# Mutating a minibinder against a Thermaceae nucleotidyltransferase domain protein

The target was a nucleotidyltransferase domain protein from Thermaceae, possibly a single domain of the full protein.

Target sequence: MRLDELRTTLESHRPELEALGLKGLYVFGSVARGEAKVGSDIDFVVELEHYTLKSFVGLKLLLESWLGSPVDLATFQSLKPALRQAIQGDLRRVA

Starting minibinder, 87 residues: NNYYRELTPEEFSEMLDELIEFKETNDIKSPSNIKILVEAYPILQMMPPKEIEKHLKKHPEHKEMYDLVKKIKDEYEKKEEEAAQQQ

Structure prediction before any mutation:
């Protein structure tokens, strides 16, 4: 999925994202670099107003439904240091 | 844009309560449910280790669930690592 298609899809679902308390959503990895293949996982970093199992899992499932691809969610704090450093230039805000 | 945010003790406590309920109401051996438990562990790590230790010392049911989530996460990552090596 291309980054512009991703942004357009997420904008069409803004009310649902706001209802989940989304503060920020960032893509990294192959989608952010424009290297994604069909069926590739989409890697996100998420910022939420309140971290609960319901909000985190709920967001994951909605994103998978809307985007038709597997989704991996992380938080900035949960990124391993090597990964955090590696993605610093690739991170793209999408919502 | 603040990349560093700690989990509050209230959020940590609530997530462990949700995980306990999840375990009681779901088959935690199913692959999709295992993945949910694996993904919860890094969120729990958003609280500093000393604060985690203090909390778990006071709350034995949370400690039991926390240790279970950590075990499931470690087993999942070991299996993923083994599968990658057999390619």
């Amino acid at each position: 999925m291309r980054l512009d298609e991703l942004r357009t899809t997420l904008e069409s679902h803004r009310p649902e994202l706001e209802a989940l308390g989304l503060k920020g959503l960032y893509v990294f990895g192959s989608v952010a670099r424009g290297e994604a293949k069909v069926g590739s996982d989409i890697d996100f970093v998420v910022e939420l107003e309140h971290y609960t199992l319901k909000s985190f899992v709920g967001l994951k499932l909605l994103l998978e439904s809307w985007l038709g691809s597997p989704v991996d969610l992380a938080t900035f704090q949960s990124l391993k240091p090597a990964l955090r450093q590696a993605i610093q230039g690739d991170l793209r805000r999408v919502a | 844009n603040n990349y560093y945010r700690e989990l509050t003790p209230e959020e940590f406590s609530e997530m462990l309560d949700e995980l306990i309920e999840f375990k009681e109401t779901n088959d935690i051996k199913s692959p999709s449910n295992i993945k949910i438990l694996v993904e919860a562990y890094p969120i729990l790590q958003m609280m500093p280790p000393k604060e985690i230790e203090k909390h778990l010392k006071k709350h034995p049911e949370h400690k039991e669930m926390y240790d279970l989530v950590k075990k499931i996460k470690d087993e999942y990552e070991k299996k993923e690592e083994e599968a990658a090596q057999q390619q």

The target's site included a loop carrying Y51 and T52 and the helix after it, with hydrophobic L53, F56 and V57. Alongside lay D72 and a largely polar stretch from T75 to S78. The binder covered this surface mainly with its first two helices and nearby loops.

Each round mutated the best design so far, called the reference. All structures and changes in binding came from calculation, not experiment.

## Round 1: H55L

H55L reduced predicted binding. Neither histidine nor leucine at this position in binder helix 3 kept a steady contact with the target, so the interface contacts did not explain the loss.

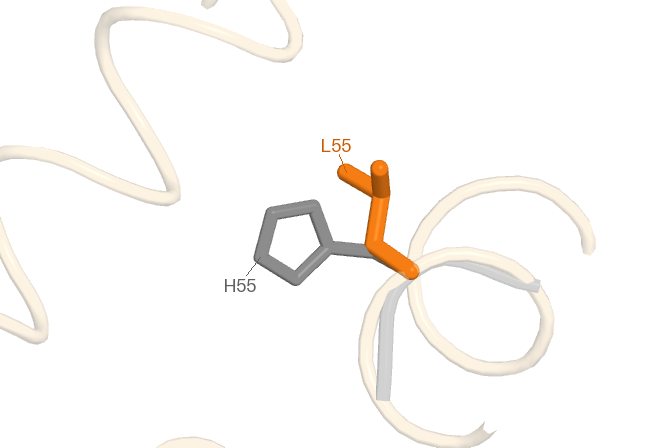
H55L, with the old binder laid onto the new pose, the old side chain gray and the new one orange; target residues, blue in close-ups, are too distant to appear here. Dashes in these pictures mark polar contacts in a single prediction; the description keeps to bonds found in a majority of the models.

## Round 2: M15W

The calculation disfavored M15W. In binder helix 1, methionine had rested against target T52. Tryptophan also reached Y51, L53 and F56 and hydrogen-bonded to the Y51 backbone. Elsewhere, binder Y4 gained contact with target R84, while binder E18 lost its packing against T52. The bulky indole may have crowded E18, costing more than the new contacts returned.

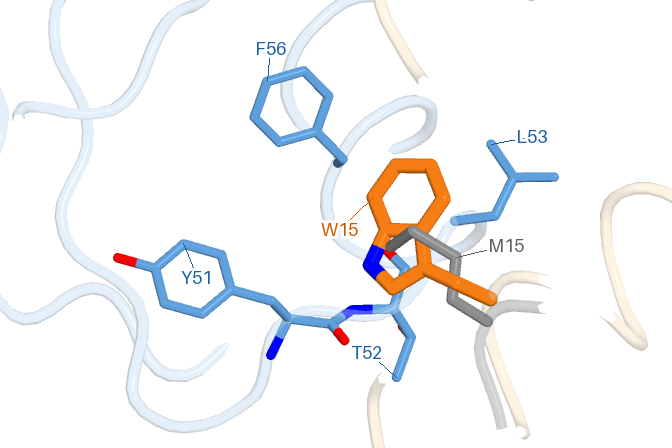
M15W with target Y51, T52, L53 and F56.

## Round 3: E11K

Predicted affinity fell sharply with E11K. The glutamate, in binder helix 1, had hydrogen-bonded to the backbone of target Y51, and the mutant could not be placed reliably on the target. A lysine side chain reverses the charge and cannot accept a hydrogen bond, either of which may have mattered.

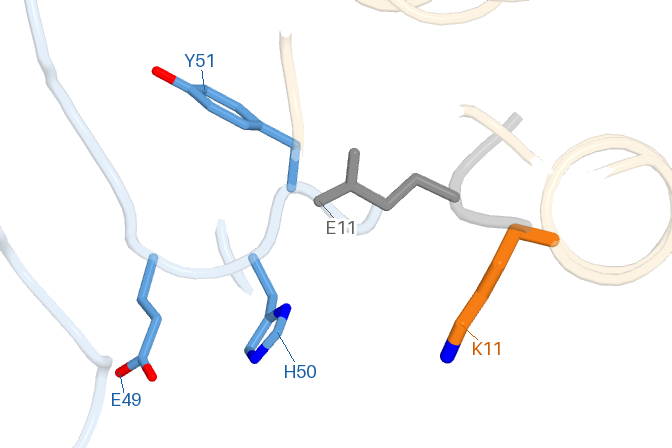
E11K with target E49, H50 and Y51.

## Round 4: E11I

E11I was expected to hurt binding. Isoleucine had no polar group to replace the bond to target Y51, and the binding geometry was again uncertain. A branched hydrocarbon may have been a poor neighbor for this loop's polar backbone.

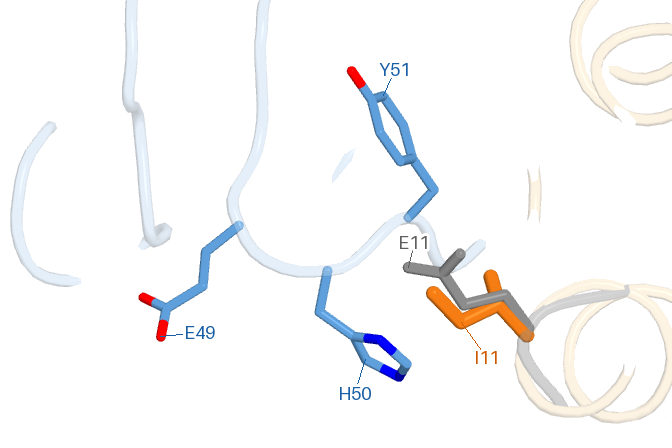
E11I laid onto the earlier design's pose, with target E49, H50 and Y51.

## Round 5: P42F

P42F improved predicted binding and became the reference. Like proline, phenylalanine lay against target S78. Elsewhere, binder M15 gained contact with target L53, binder K35 formed a salt bridge with target D41, and binder E39 stopped packing against target K60. The ring may have covered the surface better, or removing proline may have relaxed binder helix 2.

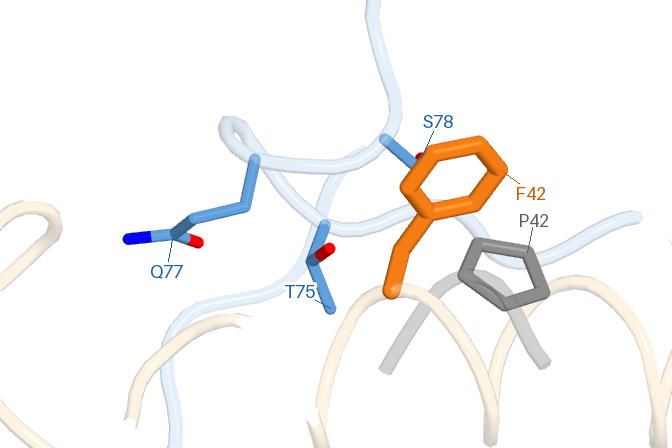
P42F with target T75, Q77 and S78.

## Round 6: R5K+M15F

Predicted affinity rose with R5K+M15F, and both mutations were carried forward. In the binder's N-terminal loop, lysine kept arginine's contact with target Y51 but lost its hydrogen bond to the E49 backbone. F15 retained methionine's contacts with target T52 and L53 and added Y51. Binder E11 switched its hydrogen bond from the Y51 backbone to target H50, and binder F42 reached target Q77.

A phenyl ring plausibly filled the space at position 15 without tryptophan's crowding, but neither mutation was tested alone, so the credit belonged to the pair.

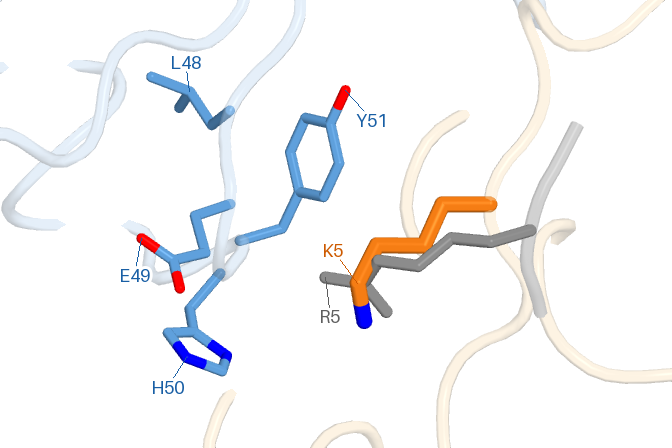
R5K with target L48, E49, H50 and Y51.

## Round 7: Y4W+Q45L

Y4W+Q45L left predicted binding essentially unchanged, and the reference stood. Binder Y4, in the N-terminal loop, had touched target Q77 and hydrogen-bonded to R84, whereas tryptophan made no lasting contact. In helix 2, Q45 had also leaned on Q77, which leucine only grazed. Those contacts seemed dispensable, unless the two mutations offset each other.

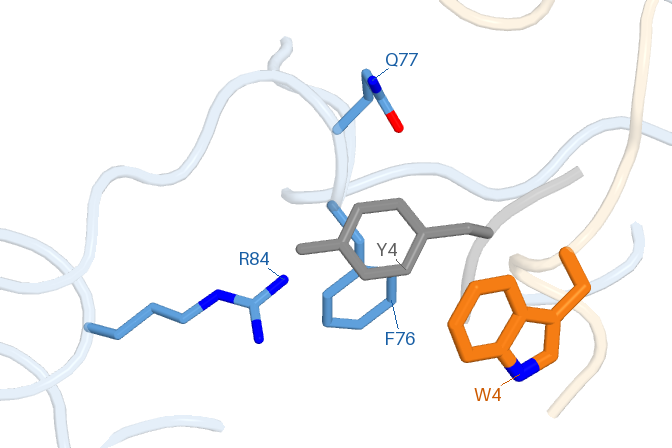
Y4W with target F76, Q77 and R84.

## Round 8: Q45N

The calculation was roughly indifferent to Q45N, which was not kept. The shorter amide lost glutamine's contact with target Q77, suggesting that this contact contributed little.

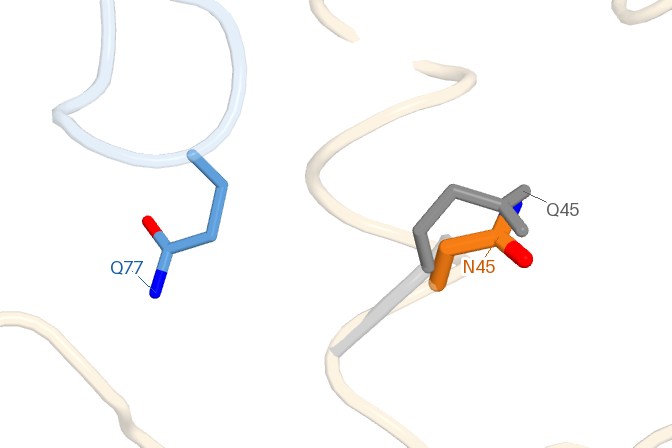
Q45N with target Q77.

## Round 9: E18M

E18M was predicted to diminish binding greatly. The glutamate in binder helix 1 had nestled against target T52 and L53 and hydrogen-bonded to the backbone of L53 and K54. Those two residues begin a helix, where free backbone NH groups suit a carboxylate. Methionine probably could not cap that helix end, and the mutant had no dependable placement on the target.

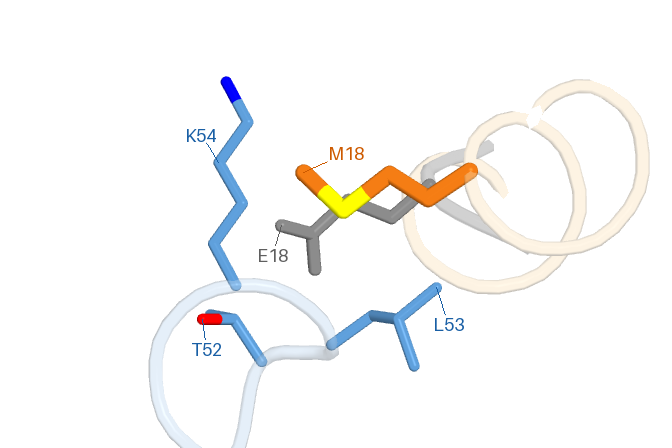
E18M with target T52, L53 and K54.

## Round 10: F42S

F42S was strongly disfavored by the calculation. Serine still touched target S78 but lost Q77, and binder I43 lost contact with target T75. Since proline and serine both fared worse than phenylalanine, the ring itself probably mattered, beyond any benefit of removing proline.

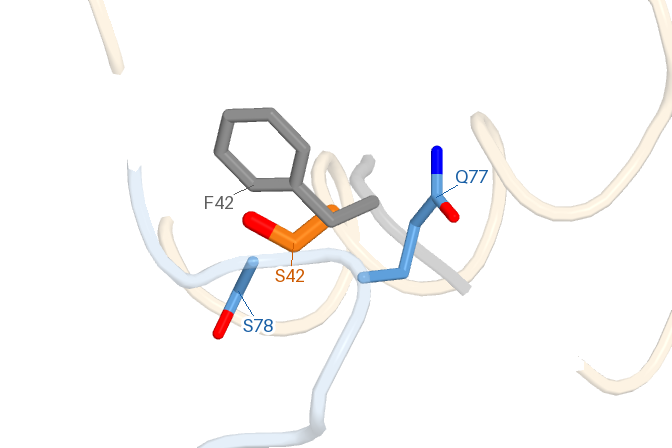
F42S with target Q77 and S78.

## Round 11: M46L+E77Y

Predicted binding was reduced by M46L+E77Y. Binder M46, in the loop after helix 2, had spanned target Y51, T75 and Q77. Leucine missed T75, and binder K5 came away from Y51. In binder helix 4, position 77 merely traded a glancing contact with target K80 for one with S78. The contacts pointed toward M46L, although this round could not separate the two.

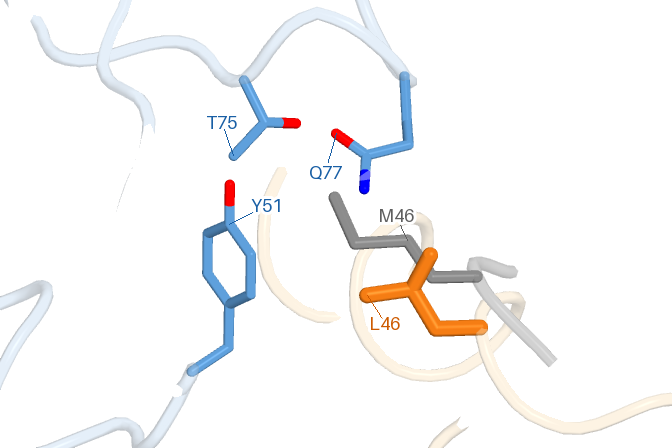
M46L with target Y51, T75 and Q77.

## Round 12: E18R

With E18R, predicted affinity fell steeply. Arginine stayed against target L53 but lost T52 and the backbone hydrogen bonds. Its positive charge was also a poor match for the start of a helix. Together with E18M, this suggested that a long side chain could not substitute for the carboxylate.

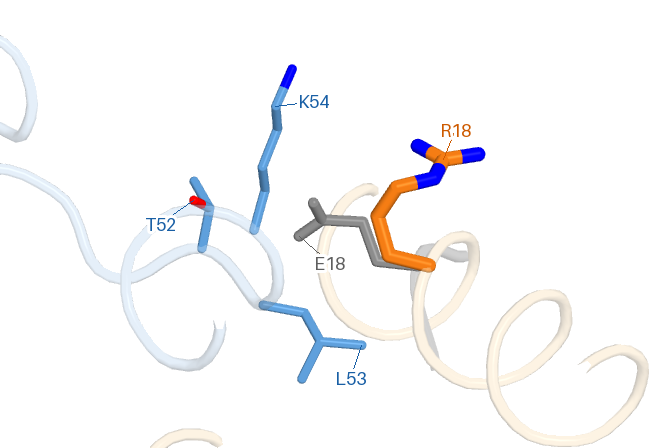
E18R with target T52, L53 and K54.

## Round 13: M46L

On its own, M46L was expected to hurt binding. Leucine again kept target Y51 and Q77 but missed T75, and binder K5 again lost Y51. E77Y was therefore not needed for a loss. Methionine's longer, unbranched chain apparently reached where leucine could not.

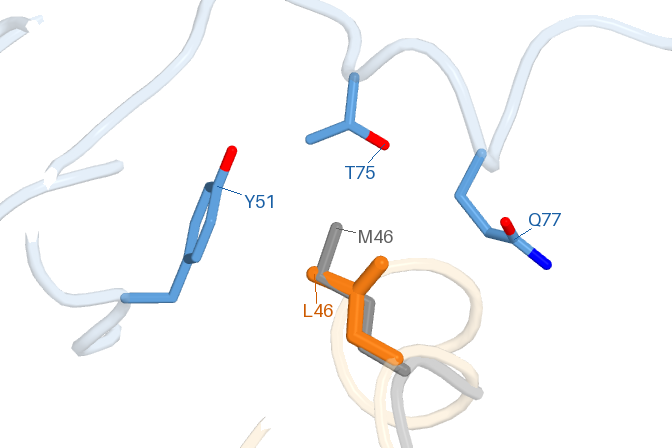
M46L beside target Y51, T75 and Q77.

## Round 14: K5E+M46G

K5E+M46G greatly reduced predicted binding. Both original binder residues had touched target Y51, with M46 also reaching T75 and Q77, and the mutant's position on the target was uncertain. Glycine removed that side chain entirely, while glutamate may have been repelled by target E49. Their shares of the damage could not be separated.

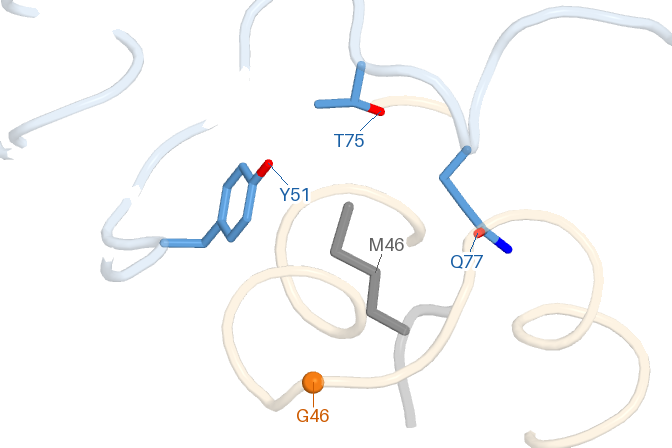
M46G laid onto the earlier design's pose, with target Y51, T75 and Q77.

## Round 15: E11S

E11S was predicted to boost binding and became the reference. Binder E11 had been hydrogen-bonded to target H50, whereas serine made no persistent contact, so the contacts did not explain the gain. A small, neutral, polar residue may have suited this spot better than glutamate, lysine or isoleucine. However, the last two were tested in the starting design, where E11 still bonded to the Y51 backbone.

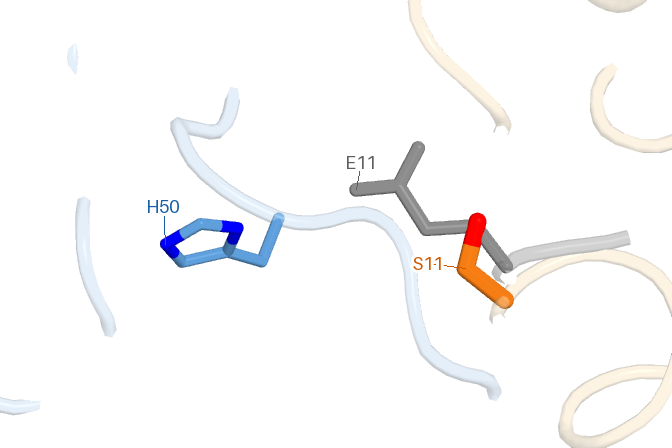
E11S with target H50.

## Round 16: F15L+I43H

The calculation heavily disfavored F15L+I43H. Binder F15 had covered target Y51, T52 and L53, while I43 in helix 2 had sat against Y51, F56 and T75. The mutant gave no trustworthy model of the complex. Shrinking one side chain and making the other polar probably disrupted the hydrophobic center of the interface, though either could have dominated.

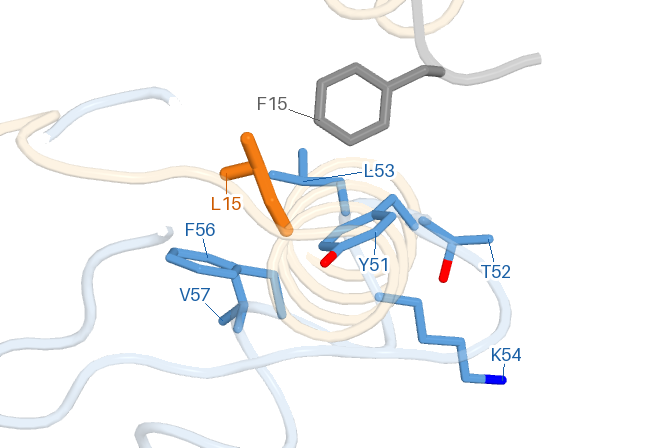
F15L laid onto the earlier design's pose, with target Y51, T52, L53, K54, F56 and V57.

## The final design and the target's preferences

The best design was the round 15 reference, R5K+E11S+M15F+P42F. Its predicted binding was greatly improved over the start, and its interface was modelled with confidence.

Final sequence: NNYYKELTPESFSEFLDELIEFKETNDIKSPSNIKILVEAYFILQMMPPKEIEKHLKKHPEHKEMYDLVKKIKDEYEKKEEEAAQQQ

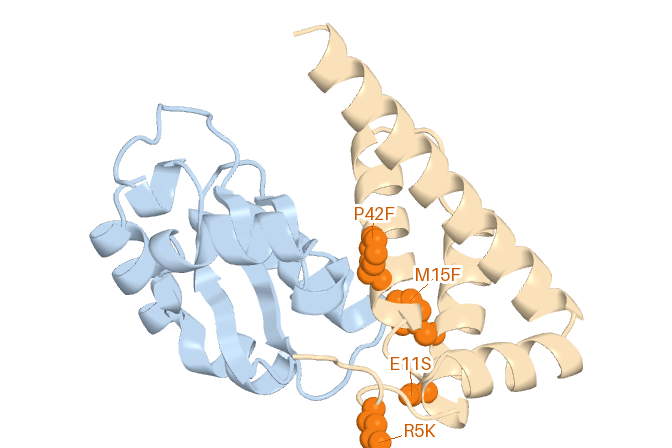
The final complex, with the target pale blue, the binder pale orange and the side chains changed by R5K+E11S+M15F+P42F as orange spheres.

The predictions favored a binder that capped the target helix at L53 and K54 with a carboxylate, E18, and set hydrophobic side chains nearby. These were an aromatic F42 over target Q77 and S78, and a flexible M46 spanning Y51, T75 and Q77. Binder F15 and I43 also appeared to suit the patch around target Y51, although that evidence came from paired mutations. At binder position 11 serine was preferred to glutamate, while positions 4 and 45 tolerated the changes tried.

The calculations argued against losing the carboxylate at binder position 18, shrinking 42 or 46, placing tryptophan at 15, or putting lysine or isoleucine at 11. They appeared to favor side chains matched to the local shape and polarity over those that simply made more contacts.